The target was a sulfotransferase from a flowering plant of the Pentapetalae group. Enzymes of this family move a sulfonate group from a donor molecule onto a substrate.

Here is the target's sequence: MKSSSPSKASRLCANIAENSKEVISMKYKEIISTLPKRDTPYPPYEFCQYKGFWFPFNFLEGIAFLSEVFKADSSDIFLCSFPKTGTNWLKALAFSIMTRSDQRFYGSTKLPQEIVPTMETDYVFNPTILDAHELPLFATHLPYSLLPQSILDSDCKIVYICREPKDTFVSLWHFTKTLEKTVEELKDIRSNPLEQEFEDFCEGKSFCGPFWDHVTTYWKASVDRPNRVFFLTYEDLKSDTLGYVKKLAEFMGKPFSHYEEAQDVPEKIVTRCSFQNLKSLSNLEENKTRSAGLINNSSFFRKGEIGDWKNLLTEDMVKSIDQITQEKFQCLGFDFPHFGTV

And here is the starting design, a helical minibinder of 93 residues: GDDDDEEEEDERELAEMLLDVRKNAVRFFQRLLSISKDDPGIAEATRERERRAFVREFRRMVREIVEFLRERGIPADEEELLEDLVDQNFGFM

Folding the sequences together gives this model.
């Protein structure tokens, strides 16, 4: 398999070397300039609506380029998520499942974000950084309907994770405030209050929004093609991590053998990918400075707590967003009991 | 001519510098998206460190471009270019 598959970089290599300048070129900029923009008075960054979903301006060229040139291999596995769901945890679990018997990775201290590229950013802009580890694992925040056509037409496998929207919004709000502070140091701008950002999120004018449409695209895909699309929530993964590691392994075509179960290999993967272990790994000397001189990788791994939105959202905000969630999901035939709970 | 070739090379080098600014900004967005909120005190400190590092590097890259332009006789103001690149990379066009 690995000897017959082109490298991740080489699948885009000729097009990326030539097209990295063309991705910056006028043809994608012209398309982007025509897209609807958010009508928010003081955004710290611009969102554009691309084919029904909202994205930061600076992601759109990569998204558009990827849709034209990405070629899926049938062995590829795509880790898809709405932003702020703990994507690095899913990357760590999937990586550990895929490589548990691969001697190339014994004793590896590489972080999940180094090995599993985000397609619309890492892969498009920095494909050669990823050549050292030729695993068929990719990540993306694209909704199902916007995945490159070669993925949609293939037999490759998709794992989707989402998180309760109140927790997701709070995390996005902190992200937005950090961008706001960043832009404020670079030019004079004004800020939006929490309520405006919340209203934008509820209207779907948020990163990868609308949240509910994003979830719905993957849920419907998982019902239509259950052997290709595995749907899970962060809350379920957290409540039964071991059970889902076993289910993921089976879905990914690498079920645990009786011998592996007798040796507690699934439990070892859960422990290896625990918050404490991932944080320890990020503190290793070789990992602290790898991010192009940016400060510290340990911050990417945290213990995931459910229900932290209670410290920020008012009762009226909670009622509003829970009503939207109920209305958007009532006709889908799925049960998300964690949504609207602690 | 030779002037056309040198001007074309300068345009290509400038485009590469501008691409590096864009890559840095996209990487910053992606890194911020990855910061967990599950330990609020640590998450806030981490966001602040990432923000400061980005601002420092973004200003350095702007100064580099200003210097490149000035060496070639093109008038350039650092604060003006800074604001233009913020607009181009954060979408305030």
């Amino acid at each position: 398999m690995k000897s017959s598959s082109p490298s991740k970089a080489s699948r885009l290599c000729a097009n990326i070397a030539e097209n990295s300048k063309e991705v910056i070129s006028m043809k994608y900029k012209e398309i982007i300039s025509t897209l609807p923009k958010r009508d928010t008075p003081y955004p710290p960054y611009e969102f554009c609506q691309y084919k029904g979903f909202w994205f930061p301006f600076n992601f759109l060229e990569g998204i558009a380029f990827l849709s034209e040139v990405f070629k899926a291999d049938s062995s590829d596995i795509f880790l898809c998520s709405f932003p702020k769901t703990g994507t690095n945890w899913l990357k760590a679990l999937a990586f550990s499942i895929m490589t548990r018997s691969d001697q190339r990775f014994y004793g590896s201290t590489k972080l999940p974000q180094e090995i599993v590229p985000t397609m619309e950013t890492d892969y498009v802009f920095n494909p050669t950084i990823l050549d050292a580890h030729e695993l068929p694992l990719f990540a993306t925040h694209l909704p199902y309907s916007l995945l490159p056509q070669s993925i949609l037409d293939s037999d490759c496998k998709i794992v989707y994770i989402c998180r309760e929207p109140k927790d997701t919004f709070v995390s996005l709000w902190h992200f937005t405030k950090t961008l706001e502070k960043t832009v404020e140091e670079l030019k004079d701008i004004r800020s939006n209050p929490l309520e405006q950002e919340f209203e934008d999120f509820c209207e779907g004018k948020s990163f990868c929004g609308p949240f509910w449409d994003h979830v719905t695209t993957y849920w419907k895909a998982s019902v239509d093609r259950p052997n290709r699309v595995f749907f899970l929530t962060y809350e379920d993964l957290k409540s039964d991590t071991l059970g889902y590691v076993k289910k993921l392994a089976e879905f990914m075509g690498k079920p645990f053998s009786h011998y592996e179960e007798a040796q507690d290999v699934p439990e070892k993967i859960v422990t290896r990918c625990s918050f404490q272990n991932l944080k320890s790994l990020s503190n290793l000397e070789e990992n602290k400075t790898r991010s192009a001189g940016l400060i510290n990788n340990s911050s990417f791994f945290r213990k995931g707590e459910i229900g932290d939105w209670k410290n920020l959202l008012t009762e009226d905000m909670v009622k509003s967003i829970d009503q939207i969630t109920q209305e958007k999901f009532q006709c889908l035939g799925f049960d998300f009991p964690h949504f609207g709970t602690v | 001519g030779d002037d056309d070739d040198e001007e074309e090379e300068d345009e290509r080098e400038l485009a590469e510098m501008l691409l590096d600014v864009r890559k840095n900004a996209v990487r910053f967005f992606q890194r911020l998206l990855s910061i967990s909120k599950d330990d609020p005190g640590i998450a806030e400190a981490t966001r602040e460190r990432e923000r400061r590092a980005f601002v420092r590097e973004f200003r350095r890259m702007v100064r580099e471009i200003v210097e490149f332009l000035r060496e070639r006789g093109i008038p350039a103001d650092e604060e003006e270019l800074l604001e233009d690149l913020v607009d181009q990379n954060f979408g305030f066009m």

The site on the target offered several kinds of chemistry. A helix running through H174, F175, T178, L179, T182 and L186 supplied a long packing surface, with the charged K181, E185 and K187 along its far end. Y45, F59, F125 and F207 added aromatic rings, while loops carried the positive charges of K84 and R163.

The binder laid its first helix against the aromatic residues and sent the following loop toward the target's K84 and R163. Its second and third helices met the target around T182 and L186.

All the structures and binding effects described here were computed, and none was measured. Each trial changed the best design so far, which we will call the working design, and was compared with it.

## Trial 1: positions 58 and 83

The binder received F58→A and E83→R, and predicted binding was reduced. F58, in the second helix, had rested against the target's L186, whereas the small alanine made no lasting contact. The neighbouring binder residue R59 also lost its hold on the target's E185 and L186.

In the third helix, R83 still lay against the target's K187, but now placed one positive side chain beside another. Lost hydrophobic packing and charge repulsion were both plausible costs. Neither change was kept.

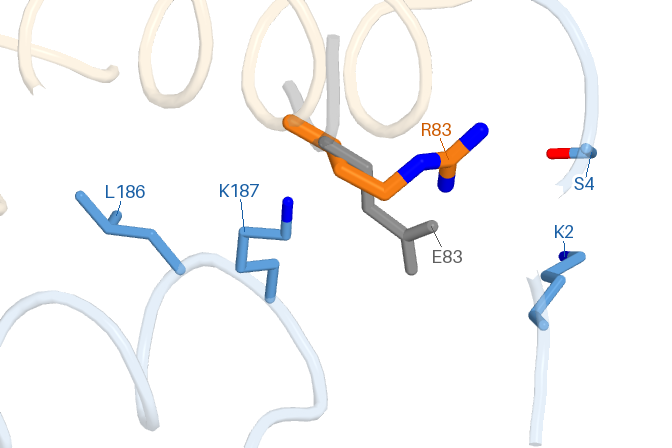
E83→R is shown near the target's L186 and K187, with the old side chain in gray, the new one in orange and target residues in blue. Only one of the repeated predictions is pictured each time, with dashes for its possible hydrogen bonds; some don't hold up in repeat predictions, and the text doesn't count them.

## Trial 2: positions 42, 51 and 55

With I42→E, R51→P and V55→R, all in the second helix, predicted binding was again reduced. R51 had formed a salt bridge with the target's E185, V55 had sat against T182 and E185, and I42 had only grazed K279.

The variant could not be placed reliably, so there were no new contacts to read. Proline lacks the backbone hydrogen that a helix needs, which made it a suspect, though an unproven one. The starting design stayed.

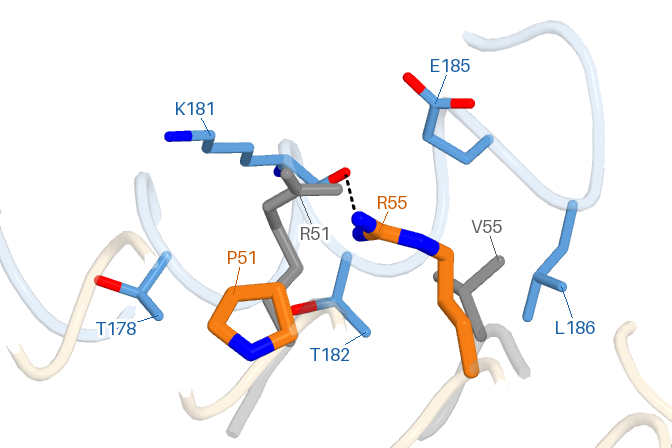
R51→P and V55→R appear beside the target's T178, K181, T182, E185 and L186.

## Trial 3: positions 33, 91 and 92

Next came L33→I, G91→W and F92→L, which greatly reduced predicted binding. In the first helix, L33 had nestled against the target's F175 and F207. In the binder's tail, F92 had covered the target's P43, P44, V183 and I189, while G91 brushed E46 and F57.

No trustworthy arrangement of the complex emerged. Branching closer to the backbone at 33, added bulk at 91 or a missing ring at 92 could each have spoiled the fit. All three changes were dropped.

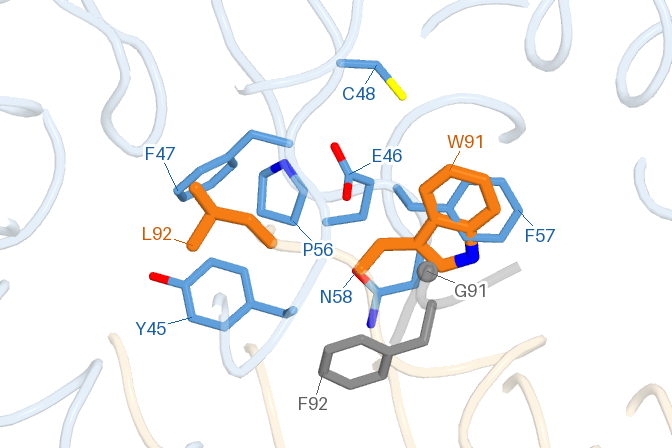
F92→L and G91→W are shown near the target's Y45, E46 and F57, with the variant laid onto the earlier design's pose.

## Trial 4: positions 34 and 46

The pair S34→D and T46→L improved predicted binding. At the end of the first helix, S34 had hardly reached the target's N88. D34 made a backbone hydrogen bond to N88 and leaned against Q113.

Position 46, in the second helix, had no persistent target contact as either residue. The aspartate may have anchored the helix end, and leucine may have steadied its own helix, but the two were never tested apart. Both entered the working design.

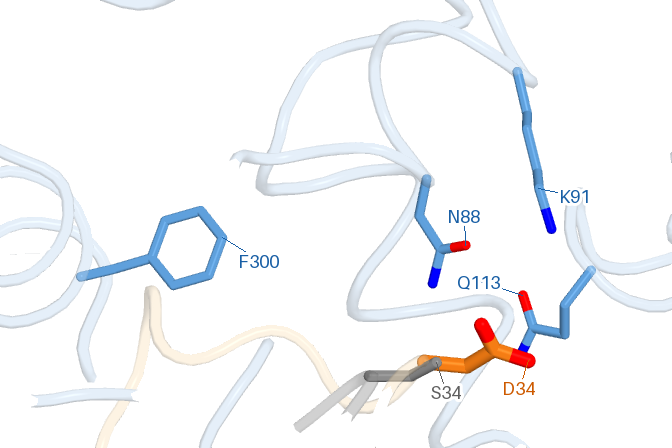
S34→D is drawn among the target's N88, K91, Q113 and F300.

## Trial 5: positions 26, 38 and 54

After V26→E, D38→V and F54→L, predicted binding was sharply reduced. V26, in the first helix, had touched the target's T121 and F125. The loop residue D38 had lain against F275, and F54, in the second helix, against T182.

This variant had no dependable modelled position, so any explanation is an inference. Pressing a charged glutamate against an aromatic surface can be costly, although the other changes may have mattered too. None was carried forward.

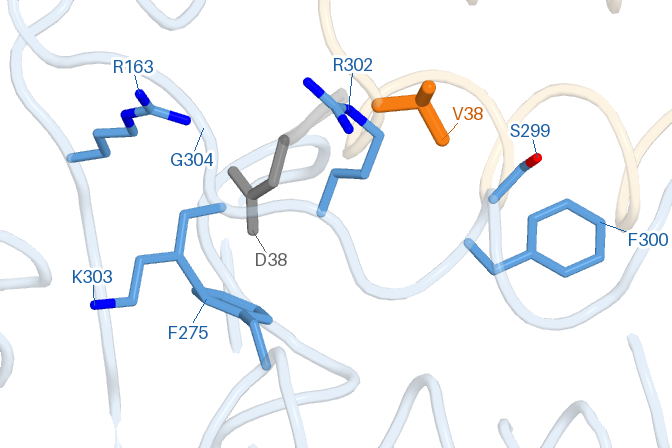
D38→V is shown with the target's R163, F275, F300 and G304.

## Trial 6: position 23

A single change, K23→V, left predicted binding essentially unchanged. Lysine and valine both rested on the target's F125, which suggested that this first-helix position could manage with a little hydrocarbon and no charge. The working design kept K23.

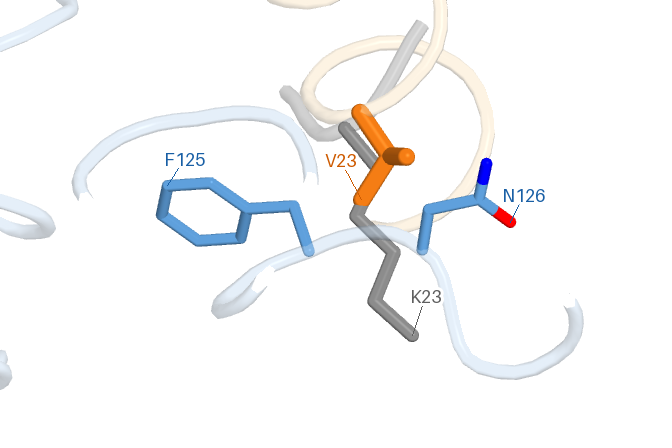
K23→V appears next to the target's F125 and N126.

## Trial 7: positions 37, 47 and 51

When K37→D, R47→E and R51→I were made together, predicted binding improved. In the binder's loop, K37 had held a positive charge close to the target's R163. Aspartate turned that into a salt bridge and hydrogen-bonded to the target's S171.

In the second helix, E47 kept a hydrogen bond to the target's T178 but no longer reached H174. I51 gave up the salt bridge with E185 while still lying along T178, K181 and T182. Relief of repulsion was an attractive explanation, but the binder also shifted, and no change could be credited alone. All three were adopted.

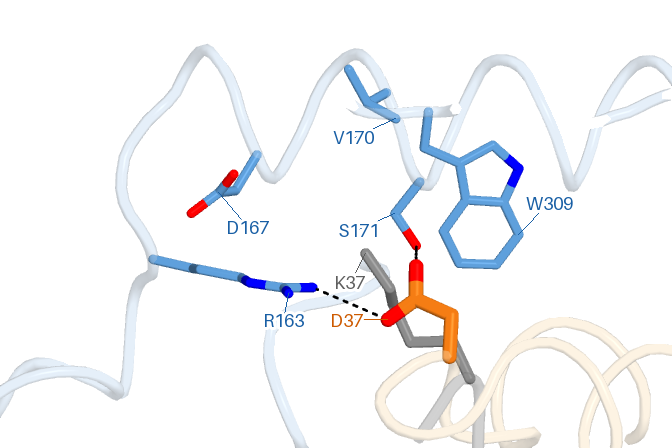
K37→D is drawn with the target's R163, D167 and S171.

## Trial 8: positions 38 and 89

D38→Y with N89→V made no appreciable difference to predicted binding. In the loop, tyrosine traded a hydrogen bond to the target's Y234 for one to Q113 and spread against N277, F300 and F301. In the third helix, V89 preserved a backbone hydrogen bond to the target's N58.

The binder moved, however, losing the bridge from D37 to the target's R163 and the backbone bonds from L32 and I35 to K84. Gains and losses may have cancelled, and the working design stood.

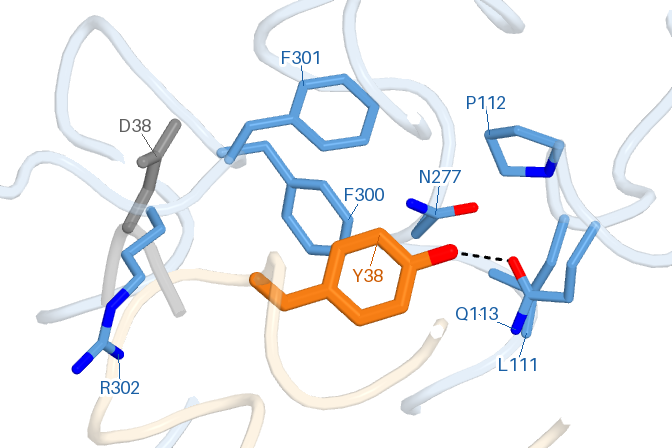
D38→Y is shown near the target's Q113, N277, F300 and F301, with the old binder laid onto the new pose.

## Trial 9: positions 29, 42 and 82

With F29→Y, I42→V and L82→I, one in each helix, predicted binding was about the same. Y29 stayed against the target's F59, F175 and L179, exchanging Y45 for P56 and F207. I82 met the target's L186 as leucine had, and position 42 remained without a stable contact. Similar side chains apparently did similar jobs, and none was retained.

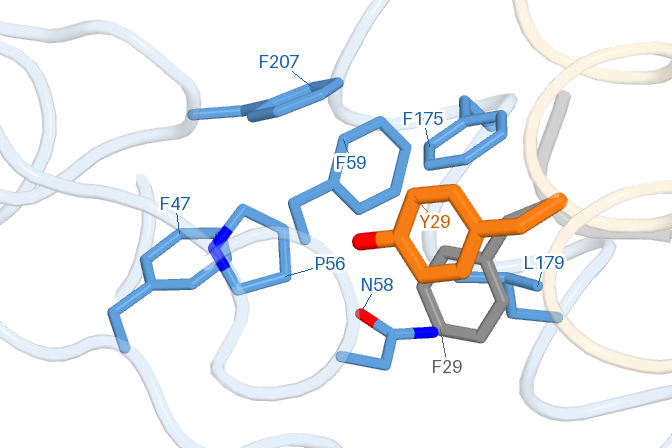
F29→Y sits among the target's P56, F59, F175, L179 and F207.

## Trial 10: positions 51 and 59

Two changes in the second helix, I51→N and R59→N, also left predicted binding unchanged. N51 replaced some packing with hydrogen bonds to the target's T182 and E185. The shorter N59 lost arginine's bond to the backbone of E185 and only skimmed L186. One change may have compensated for the other, or neither mattered much. The working design kept I51 and R59.

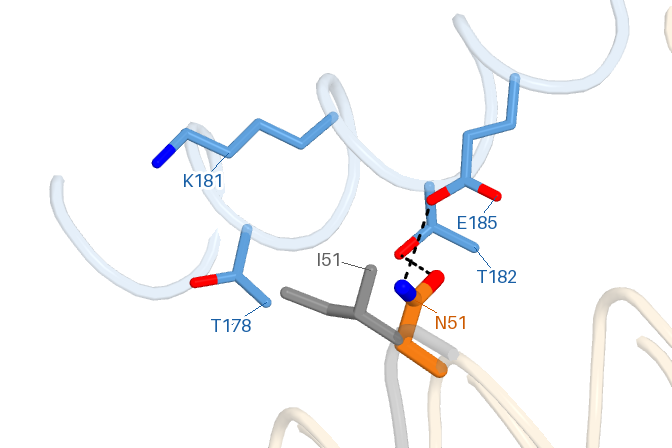
I51→N is drawn beside the target's T178, K181, T182 and E185.

## Trial 11: position 47

E47→R, which restored the starting residue, improved predicted binding. Glutamate had touched and hydrogen-bonded to the target's T178. Arginine lost that bond but stretched across both H174 and T178, so its longer reach plausibly suited this surface.

The binder's loop adjusted too: D37 switched its salt bridge from the target's R163 to K84, and D38 paired with R163. Because this change stood alone, we can say that the predictions preferred arginine to glutamate in this setting. R47 joined the working design.

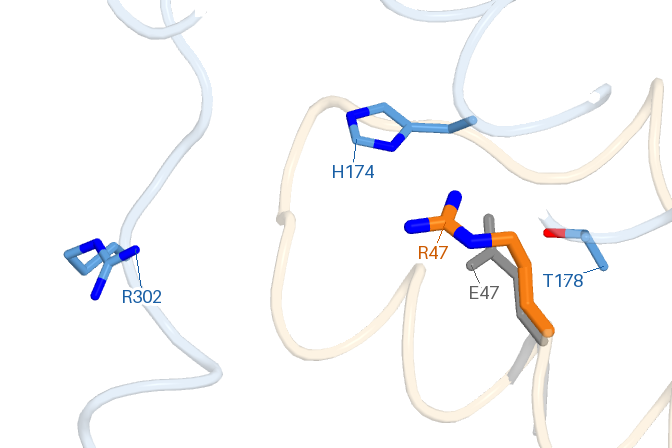
E47→R is shown with the target's H174, T178 and R302.

## Trial 12: positions 47 and 58

Combining R47→K with F58→Y reduced predicted binding. Lysine kept the positive charge and the contact with the target's T178, but not the one with H174. Y58 still rested on the target's L186.

The binder shifted, and its D37 lost the salt bridge with the target's K84. Charge alone may not have been enough at 47, though the added hydroxyl at 58 could also have contributed. Both changes were set aside.

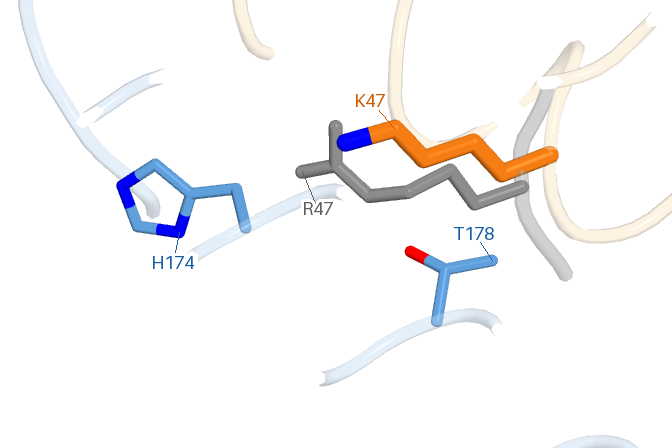
R47→K appears beside the target's H174 and T178.

## Trial 13: positions 22, 41 and 59

For R22→N, G41→K and R59→M, the outcome was reduced predicted binding. In the first helix, N22 gave up the salt bridge with the target's E61 and merely brushed F125. In the second, M59 still touched the target's L186 but lost the hydrogen bond to the E185 backbone. G41 had grazed the target's F300, and lysine found no steady partner.

Since trial 10 had tolerated losing R59, the broken salt bridge seemed a likelier cost, though it was not isolated. The working design was left as it was.

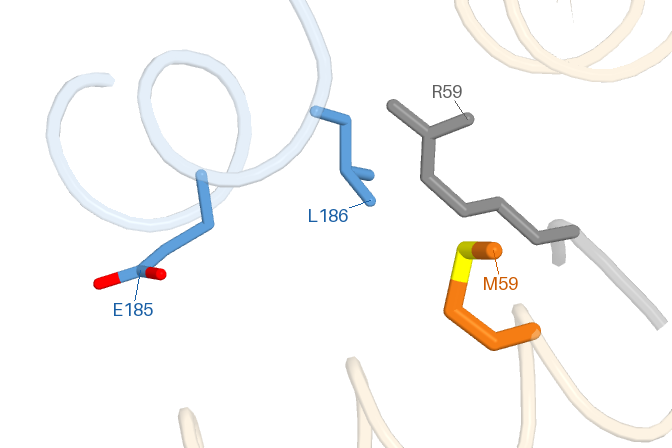
R59→M is drawn next to the target's E185 and L186.

## Trial 14: positions 32 and 47

L32→V and R47→A together reduced predicted binding. In the first helix, valine kept the target's F175 and T178 but lost L179 and the backbone hydrogen bond to K84. A47 left H174 and scarcely reached T178.

Salt bridges from the binder's D38 and E44 to the target's R163 and K181, respectively, also disappeared. The shorter side chains probably left the target's helix less well covered, and neither was kept.

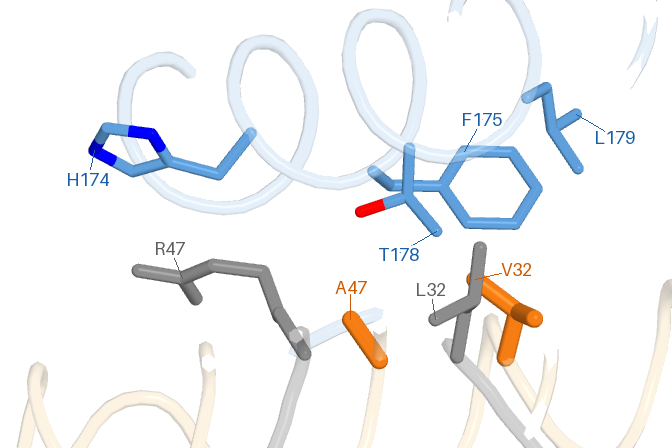
L32→V and R47→A are shown against the target's H174, F175, T178 and L179.

## The resulting design and the site's preferences

The best design overall was the one from trial 11, with predicted binding greatly improved over the start. It carried S34→D, T46→L, K37→D and R51→I.

Its sequence was: GDDDDEEEEDERELAEMLLDVRKNAVRFFQRLLDISDDDPGIAEALREREIRAFVREFRRMVREIVEFLRERGIPADEEELLEDLVDQNFGFM

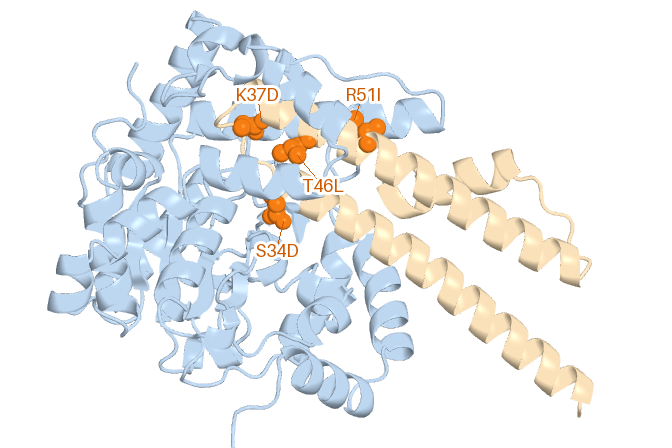
The whole final complex is shown with the target in pale blue, the binder in pale orange and the side chains that differ from the start as orange spheres.

So what did this target want? The predictions favored a hydrophobic face on the binder's first helix, with V26 against the target's F125 and with F29, L32 and L33 around F175. Next to it they favored an acidic stretch, in which D34, D37 and D38 paired with the target's K91, K84 and R163. At binder position 47 they favored arginine, spanning the target's H174 and T178. The binder's F58 and F92 supplied further packing, and R22 a salt bridge.

There was latitude for valine at 23, tyrosine at 29 or 38, and asparagine at 51. The cautions are more tentative because they came from grouped changes. The predictions favored avoiding positive charge beside the target's R163 or K187, proline within the second helix, charge at binder position 26, and smaller side chains at 32, 47, 58 and 92.